The target was a galectin from Acanthomorphata.

Target sequence: MKVKDMTFKEGQEFKVRIKPDGDCNSFAINIGHDSENIAMHFNPRFDSNAIVCNHLSGGSWGDEQREGFLPFTRGEECKFYINFNNEQFYIKLPDGSMMNFPNRLGDVKYKYFDVSGDARIVGIKIK

Starting antibody Fv, with heavy (HC) and light (LC) chains each numbered sequentially: VH: QVQLQESGPGLVKPSQTLSLTCSFSGFSISTYGIAGGWIRQPSGKGLEWLAYIKSSGKKRYNPSLKSRLTISKDTSKNQVSLKITSVTAADTAVYFCARIVMDTLDYWGQGTLVTVSS VL: DIQMTQSTSSLSASVGDRVTITCRASQRIGFVAAWYQQKPGKAVKLLIYYADILQSGVPSRFSGSGSGTDYTLTISSLQQEDFATYFCQQVFYLPWTFGQGTKLEIK

Predicted structure:
Amino acid sequence: MKVKDMTFKEGQEFKVRIKPDGDCNSFAINIGHDSENIAMHFNPRFDSNAIVCNHLSGGSWGDEQREGFLPFTRGEECKFYINFNNEQFYIKLPDGSMMNFPNRLGDVKYKYFDVSGDARIVGIKIK
Amino acid sequence: QVQLQESGPGLVKPSQTLSLTCSFSGFSISTYGIAGGWIRQPSGKGLEWLAYIKSSGKKRYNPSLKSRLTISKDTSKNQVSLKITSVTAADTAVYFCARIVMDTLDYWGQGTLVTVSS
Amino acid sequence: DIQMTQSTSSLSASVGDRVTITCRASQRIGFVAAWYQQKPGKAVKLLIYYADILQSGVPSRFSGSGSGTDYTLTISSLQQEDFATYFCQQVFYLPWTFGQGTKLEIK
Repeated sequence: MKVKDMTFKEGQEFKVRIKPDGDCNSFAINIGHDSENIAMHFNPRFDSNAIVCNHLSGGSWGDEQREGFLPFTRGEECKFYINFNNEQFYIKLPDGSMMNFPNRLGDVKYKYFDVSGDARIVGIKIK
Repeated sequence: QVQLQESGPGLVKPSQTLSLTCSFSGFSISTYGIAGGWIRQPSGKGLEWLAYIKSSGKKRYNPSLKSRLTISKDTSKNQVSLKITSVTAADTAVYFCARIVMDTLDYWGQGTLVTVSS
Repeated sequence: DIQMTQSTSSLSASVGDRVTITCRASQRIGFVAAWYQQKPGKAVKLLIYYADILQSGVPSRFSGSGSGTDYTLTISSLQQEDFATYFCQQVFYLPWTFGQGTKLEIK
């Protein structure tokens, strides 16, 4: 799923409501400039019980950041929140825990969003 | 048990350098994701963030004092230190150190009063 | 710099009262706000981080809410030990800034 004509600016809150499939292996949220320039690839993986994050610059992946926790449940709708500044993304996870990922592209607005993998978007809101 | 203890001079004369040290126990400042920071509170006033240093060595300073501040760490002593050069009466305050996890000041020391007076 | 404004500098209440303290940021800080409790002679204590997450060891009568520019700390049933000064803070933009504080006093 790609979302066009939305701009996510620093200081705004990006709310995601999502339902992982009952047999979900993984899903990903991408926030960036386009399909080759992704500031945050946020990738919960049920098959390895981890969250993996990275960035894509000119089609090339950077270094992975891996968290050894997964506060998502297959088949259950949940919500989480993303916000950022020029240095960091801040993610409030469904269980109320937090994680960070550096804003390696360093920009203060992004207008490219997609969702991939074994999950269905229930809703997206920027405020 | 996480504990932080500030150590400072108590009294400093104008134009001198104020040196502060924070000793940590119950955790290591070299642990990934941990930073140490400094906050001050002048008498009867609000809190002012001064600086932090991450376990990686990355430093950030309050721009209003940036040219006068130096933050450093000594991982072998499990300590973080702050220097403030060219002090004036406006630098009189209680100085707190704090542990920083996820950009949050989750444990603070009890504070140490520093008075700048001739 | 982001100004954090606590509209009330002093608040009187009785044990058992529900107390709400508010804080306004001069621009949007998302949800990256924290609340602290300060008592004389004691270390400052973190209560709430990222607007609404309760710090481990903090009683459940404390809660936080808010997003964008407006944030609140609520104490659902005030206890004797809750009389203190409360500060909000933003950690989204450098320099990190605090509200001026709200002193909660016994009525």

All structures and binding outcomes here were predicted by computation, and none was measured experimentally.

## Design 1: LC Val32Lys

LC Val32, in CDR-L1, rested against target Tyr90. Replacing it with lysine was computed to be strongly unfavorable relative to the starting design, which was retained. The variant could not be placed reliably on the target. A long, charged side chain probably fitted poorly where a compact, nonpolar one had met the aromatic ring.

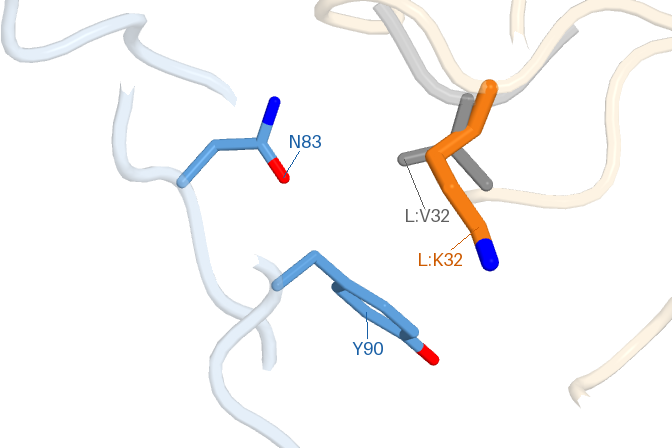
LC Val32Lys, with the old side chain in gray, the new one in orange, and target Asn83 and Tyr90 in blue. Each close-up shows one of several predicted models, with close polar atoms joined by dashes; a bond that most other predictions lack is treated as absent in the text.

## Design 2: LC Tyr50Phe and Phe92Trp

Two aromatic residues were changed together. LC Tyr50, in CDR-L2, touched target Met98 and hydrogen-bonded through its backbone to target Lys92. LC Phe92, in CDR-L3, lay against target Gly11, Asn83, Phe84, Asn85 and Tyr90.

The pair was computed to be unfavorable and was dropped. No dependable binding geometry emerged to show whether the missing hydroxyl or the larger ring was responsible.

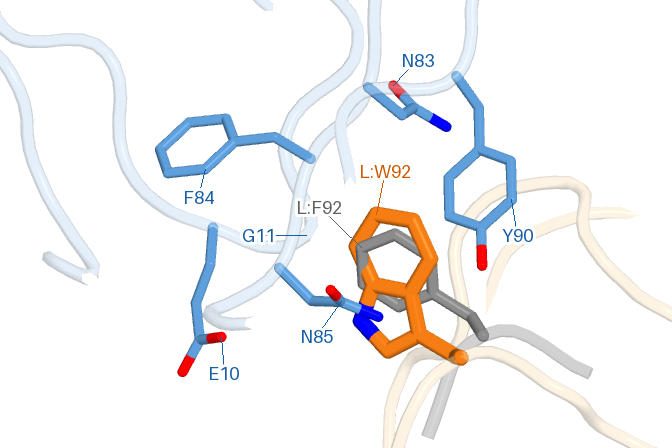
LC Phe92Trp beside target Glu10, Gly11, Asn83, Phe84, Asn85 and Tyr90.

## Design 3: HC Tyr32Arg and LC Tyr93Lys

Two tyrosines gave way to basic residues. HC Tyr32, in CDR-H1, had no consistent contact with the target, whereas LC Tyr93, in CDR-L3, leaned on target Glu10. The combination was computed to be strongly favorable and became the best design so far.

LC Lys93 formed a salt bridge with target Glu10 and touched Asn85, while HC Arg32 still made no lasting contact. Pairing a positive charge with the glutamate was a plausible explanation, although neither substitution was tested alone.

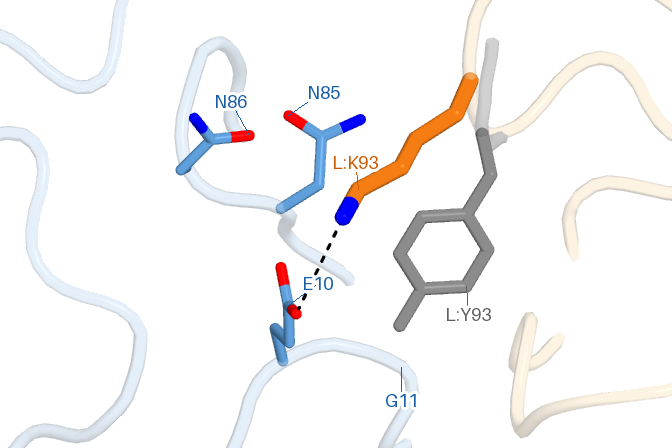
LC Tyr93Lys near target Glu10, Gly11, Asn85 and Asn86.

## Design 4: LC Gly30Gln

LC Gly30, in CDR-L1, shared a backbone-to-backbone hydrogen bond with target Gly11. Compared with Design 3, glutamine here was computed to be highly unfavorable.

The glutamine reached target Glu13 and Asn83, but the bond to Gly11 disappeared, and neighboring LC Phe31 lost touch with target Glu13 and Ile82. Glycine, having no side chain, probably allowed a close approach or loop shape that glutamine could not.

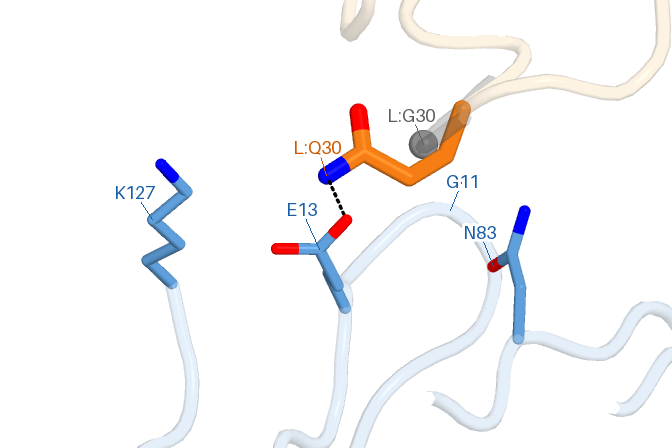
LC Gly30Gln with target Gly11, Glu13, Asn83 and Lys127.

## Design 5: LC Gly30Tyr

The same glycine, backbone partner of target Gly11, was next changed to tyrosine. This was computed to be strongly unfavorable, so glycine stayed.

Tyrosine lay along target Gly11, Gln12, Glu13 and Asn83 and hydrogen-bonded to the backbones of Gly11 and Lys127. Yet the original backbone-to-backbone bond was again lost, as was the contact of LC Phe31 with target Ile82. The added contacts apparently could not make up for disturbing the loop.

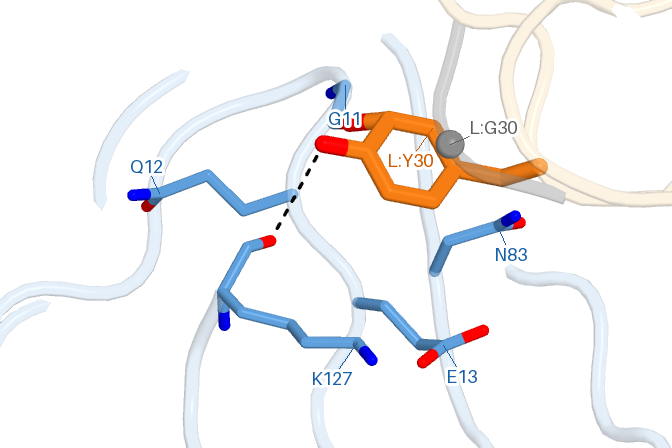
LC Gly30Tyr with target Gly11, Gln12, Glu13, Asn83 and Lys127.

## Design 6: LC Phe31Ile and Val91Asp

LC Phe31, in CDR-L1, covered a patch of target strands comprising Glu13, Tyr81, Ile82, Asn83, Tyr90 and Lys92. LC Val91, in CDR-L3, only grazed target Tyr90. Substituting both was computed to be unfavorable by a wide margin.

LC Ile31 kept a backbone hydrogen bond to target Asn83 but packed only against Lys92 and Met98, and LC Asp91 remained marginal. Loss of the broad ring contact was a likely cause, though the new negative charge may also have contributed.

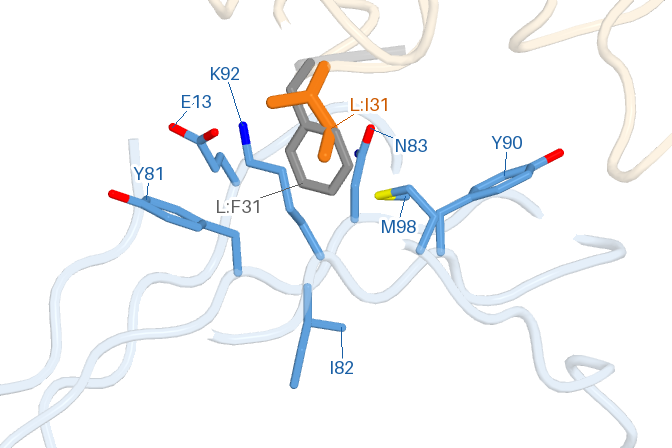
LC Phe31Ile against target Glu13, Tyr81, Ile82, Asn83, Tyr90, Lys92 and Met98.

## Design 7: LC Arg28Trp and Tyr49His

LC Arg28, in CDR-L1, touched target Gly11 and hydrogen-bonded to the backbone of Lys127. The framework residue LC Tyr49 just brushed target Gly96. Together, the substitutions were computed to be highly unfavorable.

The modelled complex was too uncertain to interpret. Arginine had more interactions to lose, but this pair could not separate the two effects.

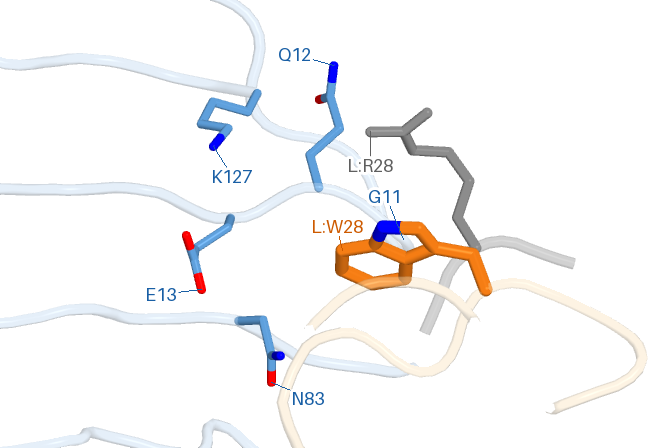
LC Arg28Trp near target Gly11, Gln12, Glu13, Asn83 and Lys127.

## Design 8: LC Val32Ile and Phe92Lys

In the best design so far, LC Val32 contacted target Asn83 and Tyr90, and LC Phe92 lay against target Glu10, Gly11, Phe84 and Asn85. The double substitution was computed to be strongly unfavorable, leaving Design 3 in place.

No trustworthy arrangement of the complex was obtained. Isoleucine may have crowded a tight space, or lysine may have paid a penalty for partly burying its charge.

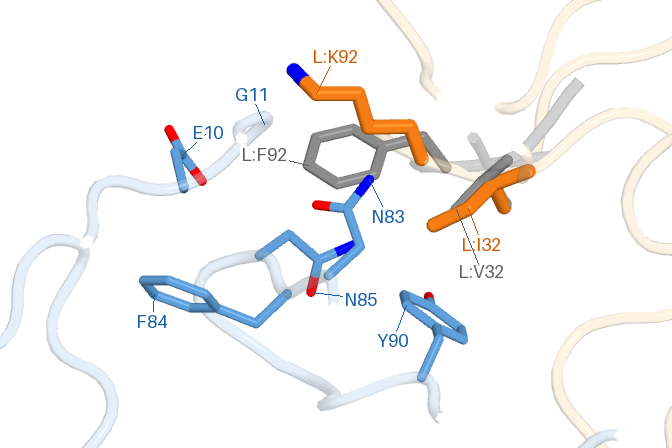
LC Phe92Lys and Val32Ile with target Glu10, Gly11, Asn83, Phe84, Asn85 and Tyr90.

## Design 9: LC Lys93His

Histidine replaced LC Lys93, which had formed a salt bridge with target Glu10 and touched Asn85. The substitution was computed to be favorable, making this the best design so far.

LC His93 hydrogen-bonded to target Glu10 and kept the Asn85 contact. Elsewhere, HC Asp103 in CDR-H3 gained a hydrogen bond to target Gln88. The series of tyrosine, lysine and histidine suggested that a well-placed polar bond to the glutamate mattered more than a full positive charge.

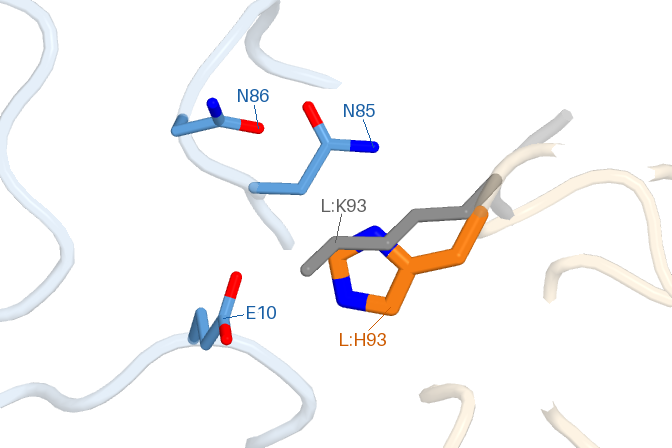
LC Lys93His beside target Glu10, Asn85 and Asn86.

## Design 10: LC Ile29Lys and Val91Phe

Both original residues hydrogen-bonded through their backbones, LC Ile29 in CDR-L1 to target Asn83 and LC Val91 to target Tyr90. Against Design 9, their replacement was computed to be unfavorable.

Both bonds were lost. LC Lys29 only skimmed target Gly11 and Asn83, and LC Phe91 scarcely reached target Tyr90. The original branched side chains may have held the backbone in position for bonding.

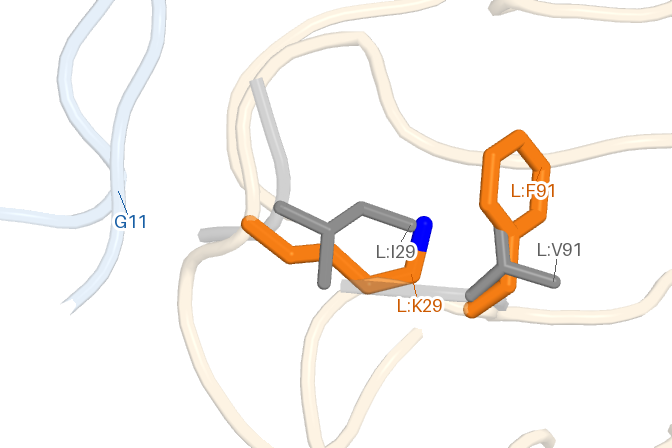
LC Ile29Lys and Val91Phe, shown with target Gly11.

## Design 11: HC Arg60Tyr and LC Phe92Ser

HC Arg60, in CDR-H2, formed a salt bridge with target Glu87, while LC Phe92 spanned target Glu10, Gly11, Asn83, Phe84, Asn85 and Tyr90. This pair of substitutions was computed to be unfavorable and was not kept.

HC Tyr60 offered target Glu87 a hydrogen bond in place of the salt bridge. LC Ser92 preserved only a backbone hydrogen bond to target Asn85. Either the lost charge pairing or the lost nonpolar bulk could have explained the result.

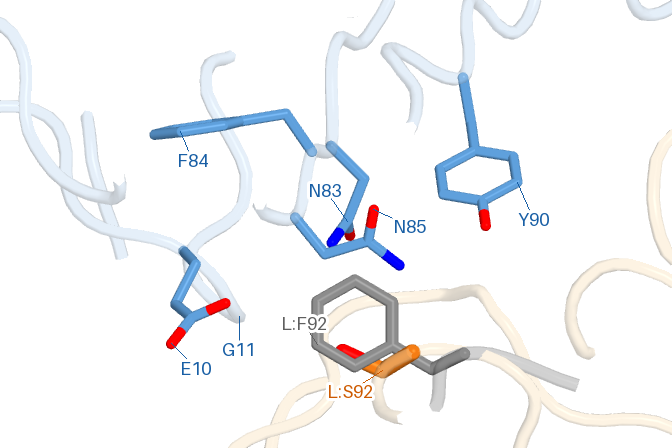
LC Phe92Ser beside target Glu10, Gly11, Asn83, Phe84, Asn85 and Tyr90.

## Design 12: LC Arg28Trp

LC Arg28, which contacted target Gly11 and the backbone of Lys127, was now replaced on its own. Tryptophan was computed to be strongly unfavorable and gave no reliable binding geometry.

This substitution was therefore damaging even without the LC Tyr49His of Design 7. A rigid indole probably could not reproduce the flexible reach and hydrogen bonding of arginine at the end of the target chain.

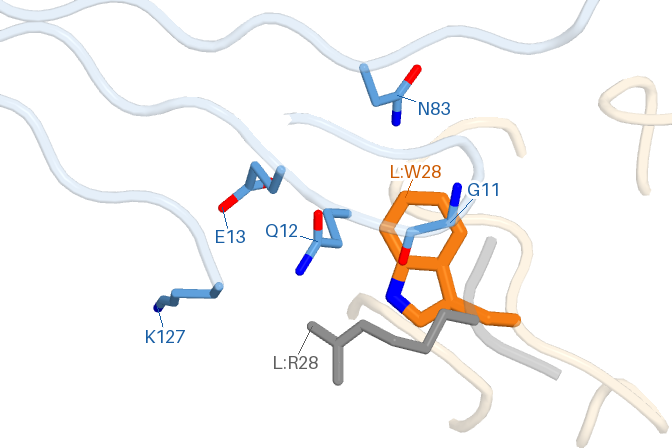
LC Arg28Trp with target Gly11, Gln12, Glu13, Asn83 and Lys127.

## Design 13: LC Phe92Leu

Leucine took the place of LC Phe92, whose contacts ran from target Glu10 and Gly11 across to Asn85 and Tyr90. The change was computed to be roughly neutral, and Design 9 remained the best design so far.

Leucine packed only against target Gly11 and kept the backbone bond to Asn85. Meanwhile, HC Lys58 gained a salt bridge with target Glu87, and LC His93 settled against target Glu10. The aromatic ring thus seemed dispensable, perhaps because leucine supplied enough nonpolar bulk or because other contacts compensated.

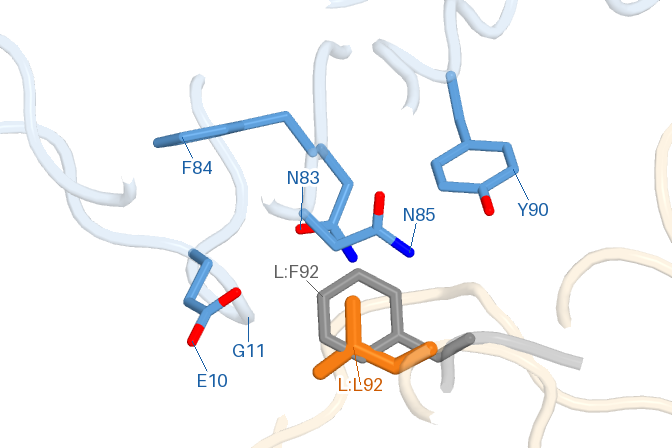
LC Phe92Leu beside target Glu10, Gly11, Asn83, Phe84, Asn85 and Tyr90.

## Design 14: LC Phe31Trp and Phe92Leu

Here the leucine substitution, beside target Gly11 and Asn85, accompanied an enlargement of LC Phe31, which sat on target Glu13, Tyr81, Ile82, Asn83, Tyr90, Lys92 and Met98. The result was computed to be highly unfavorable.

LC Trp31 covered the same patch and added a hydrogen bond to target Glu13, while LC Leu92 touched target Gly11 and Asn85. A few neighboring contacts were lost, but these did not readily explain so large an effect. Since leucine alone had been neutral, tryptophan was the likelier cause.

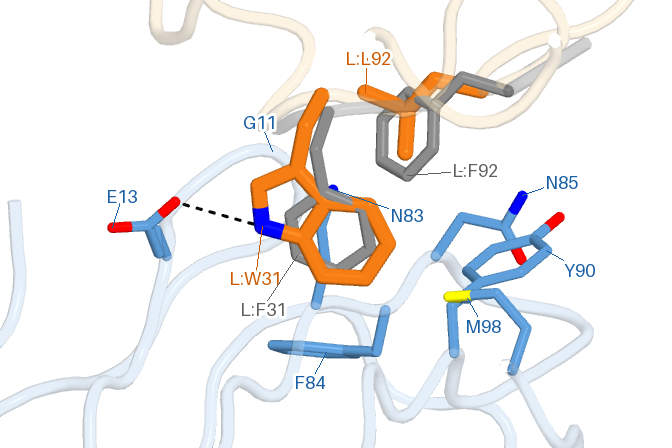
LC Phe31Trp and Phe92Leu with target Gly11, Glu13, Asn83, Phe84, Asn85, Tyr90 and Met98.

## Design 15: HC Arg32His and LC Ile53Asn

HC Arg32 had no persistent target contact, and LC Ile53, in CDR-L2, rested on target Gly96 and Met98. Changing both was computed to be unfavorable.

HC His32 likewise found no steady partner, and LC Asn53 made only glancing contact with target Lys92, Gly96 and Met98. A polar amide probably suited the methionine less well than isoleucine had, although an indirect effect of the HC substitution could not be excluded.

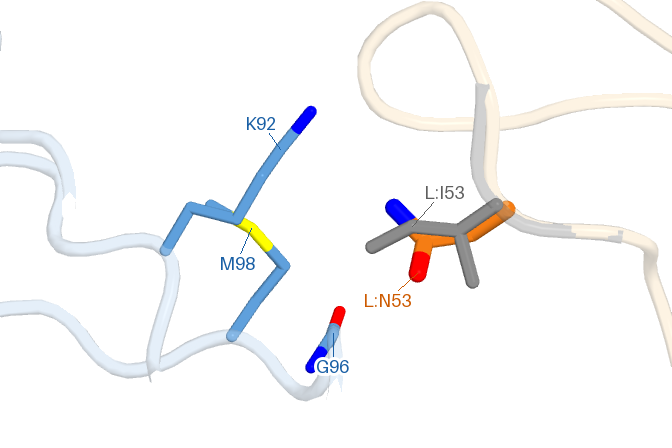
LC Ile53Asn near target Lys92, Gly96 and Met98.

## Design 16: LC Phe31Trp

LC Phe31, seated on the strand patch around target Tyr81 and Tyr90, was changed to tryptophan with LC Phe92 left intact. The single substitution was computed to be strongly unfavorable, supporting the interpretation of Design 14.

Tryptophan again hydrogen-bonded to target Glu13 but no longer touched Ile82, and LC Arg28 and Gly30 both lost their contacts with target Gly11. The larger ring may have displaced CDR-L1 at a cost that the new bond could not repay.

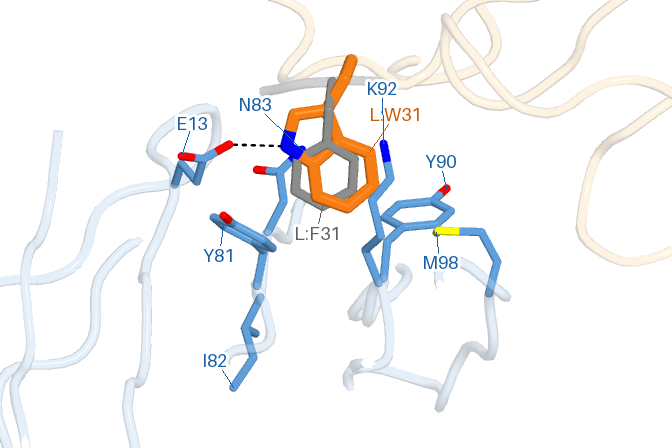
LC Phe31Trp against target Glu13, Tyr81, Ile82, Asn83, Tyr90, Lys92 and Met98.

## The resulting design and its interface

Design 9 was the best overall. It carried HC Tyr32Arg and LC Tyr93His relative to the starting design and was computed to be far more favorable.

Final sequence: VH: QVQLQESGPGLVKPSQTLSLTCSFSGFSISTRGIAGGWIRQPSGKGLEWLAYIKSSGKKRYNPSLKSRLTISKDTSKNQVSLKITSVTAADTAVYFCARIVMDTLDYWGQGTLVTVSS VL: DIQMTQSTSSLSASVGDRVTITCRASQRIGFVAAWYQQKPGKAVKLLIYYADILQSGVPSRFSGSGSGTDYTLTISSLQQEDFATYFCQQVFHLPWTFGQGTKLEIK

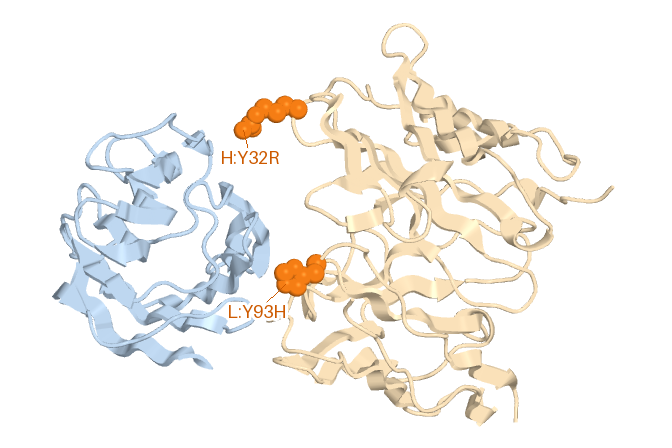
The whole final complex, with the target in pale blue, the binder in pale orange, and the side chains from HC Tyr32Arg and LC Tyr93His as orange spheres.

The predictions favored an interface carried mainly by the LC, with CDR-L1 fitted closely to the target. In that loop they preferred arginine at 28 to reach target Lys127, glycine at 30 to meet the backbone of target Gly11, phenylalanine at 31 to cover the strands, and a small nonpolar valine at 32 against target Tyr90.

In CDR-L3, they favored a polar partner for target Glu10 at LC 93, with histidine the best of those tried, and accepted phenylalanine or leucine at LC 92. Evidence for LC Ile29, Ile53 and Val91, and for the salt bridge from HC Arg60 to target Glu87, came only from paired substitutions, and the contribution of HC Arg32 remained unresolved. LC Asp52 paired with target Lys92 and HC Met102 lay against target Met98 and Met99, but neither was varied.

The predictions argued against adding a large side chain at LC 30, placing tryptophan at LC 28 or 31, or introducing lysine at LC 32. On this surface, they favored preserving the close fit of CDR-L1 over gaining contacts through larger residues.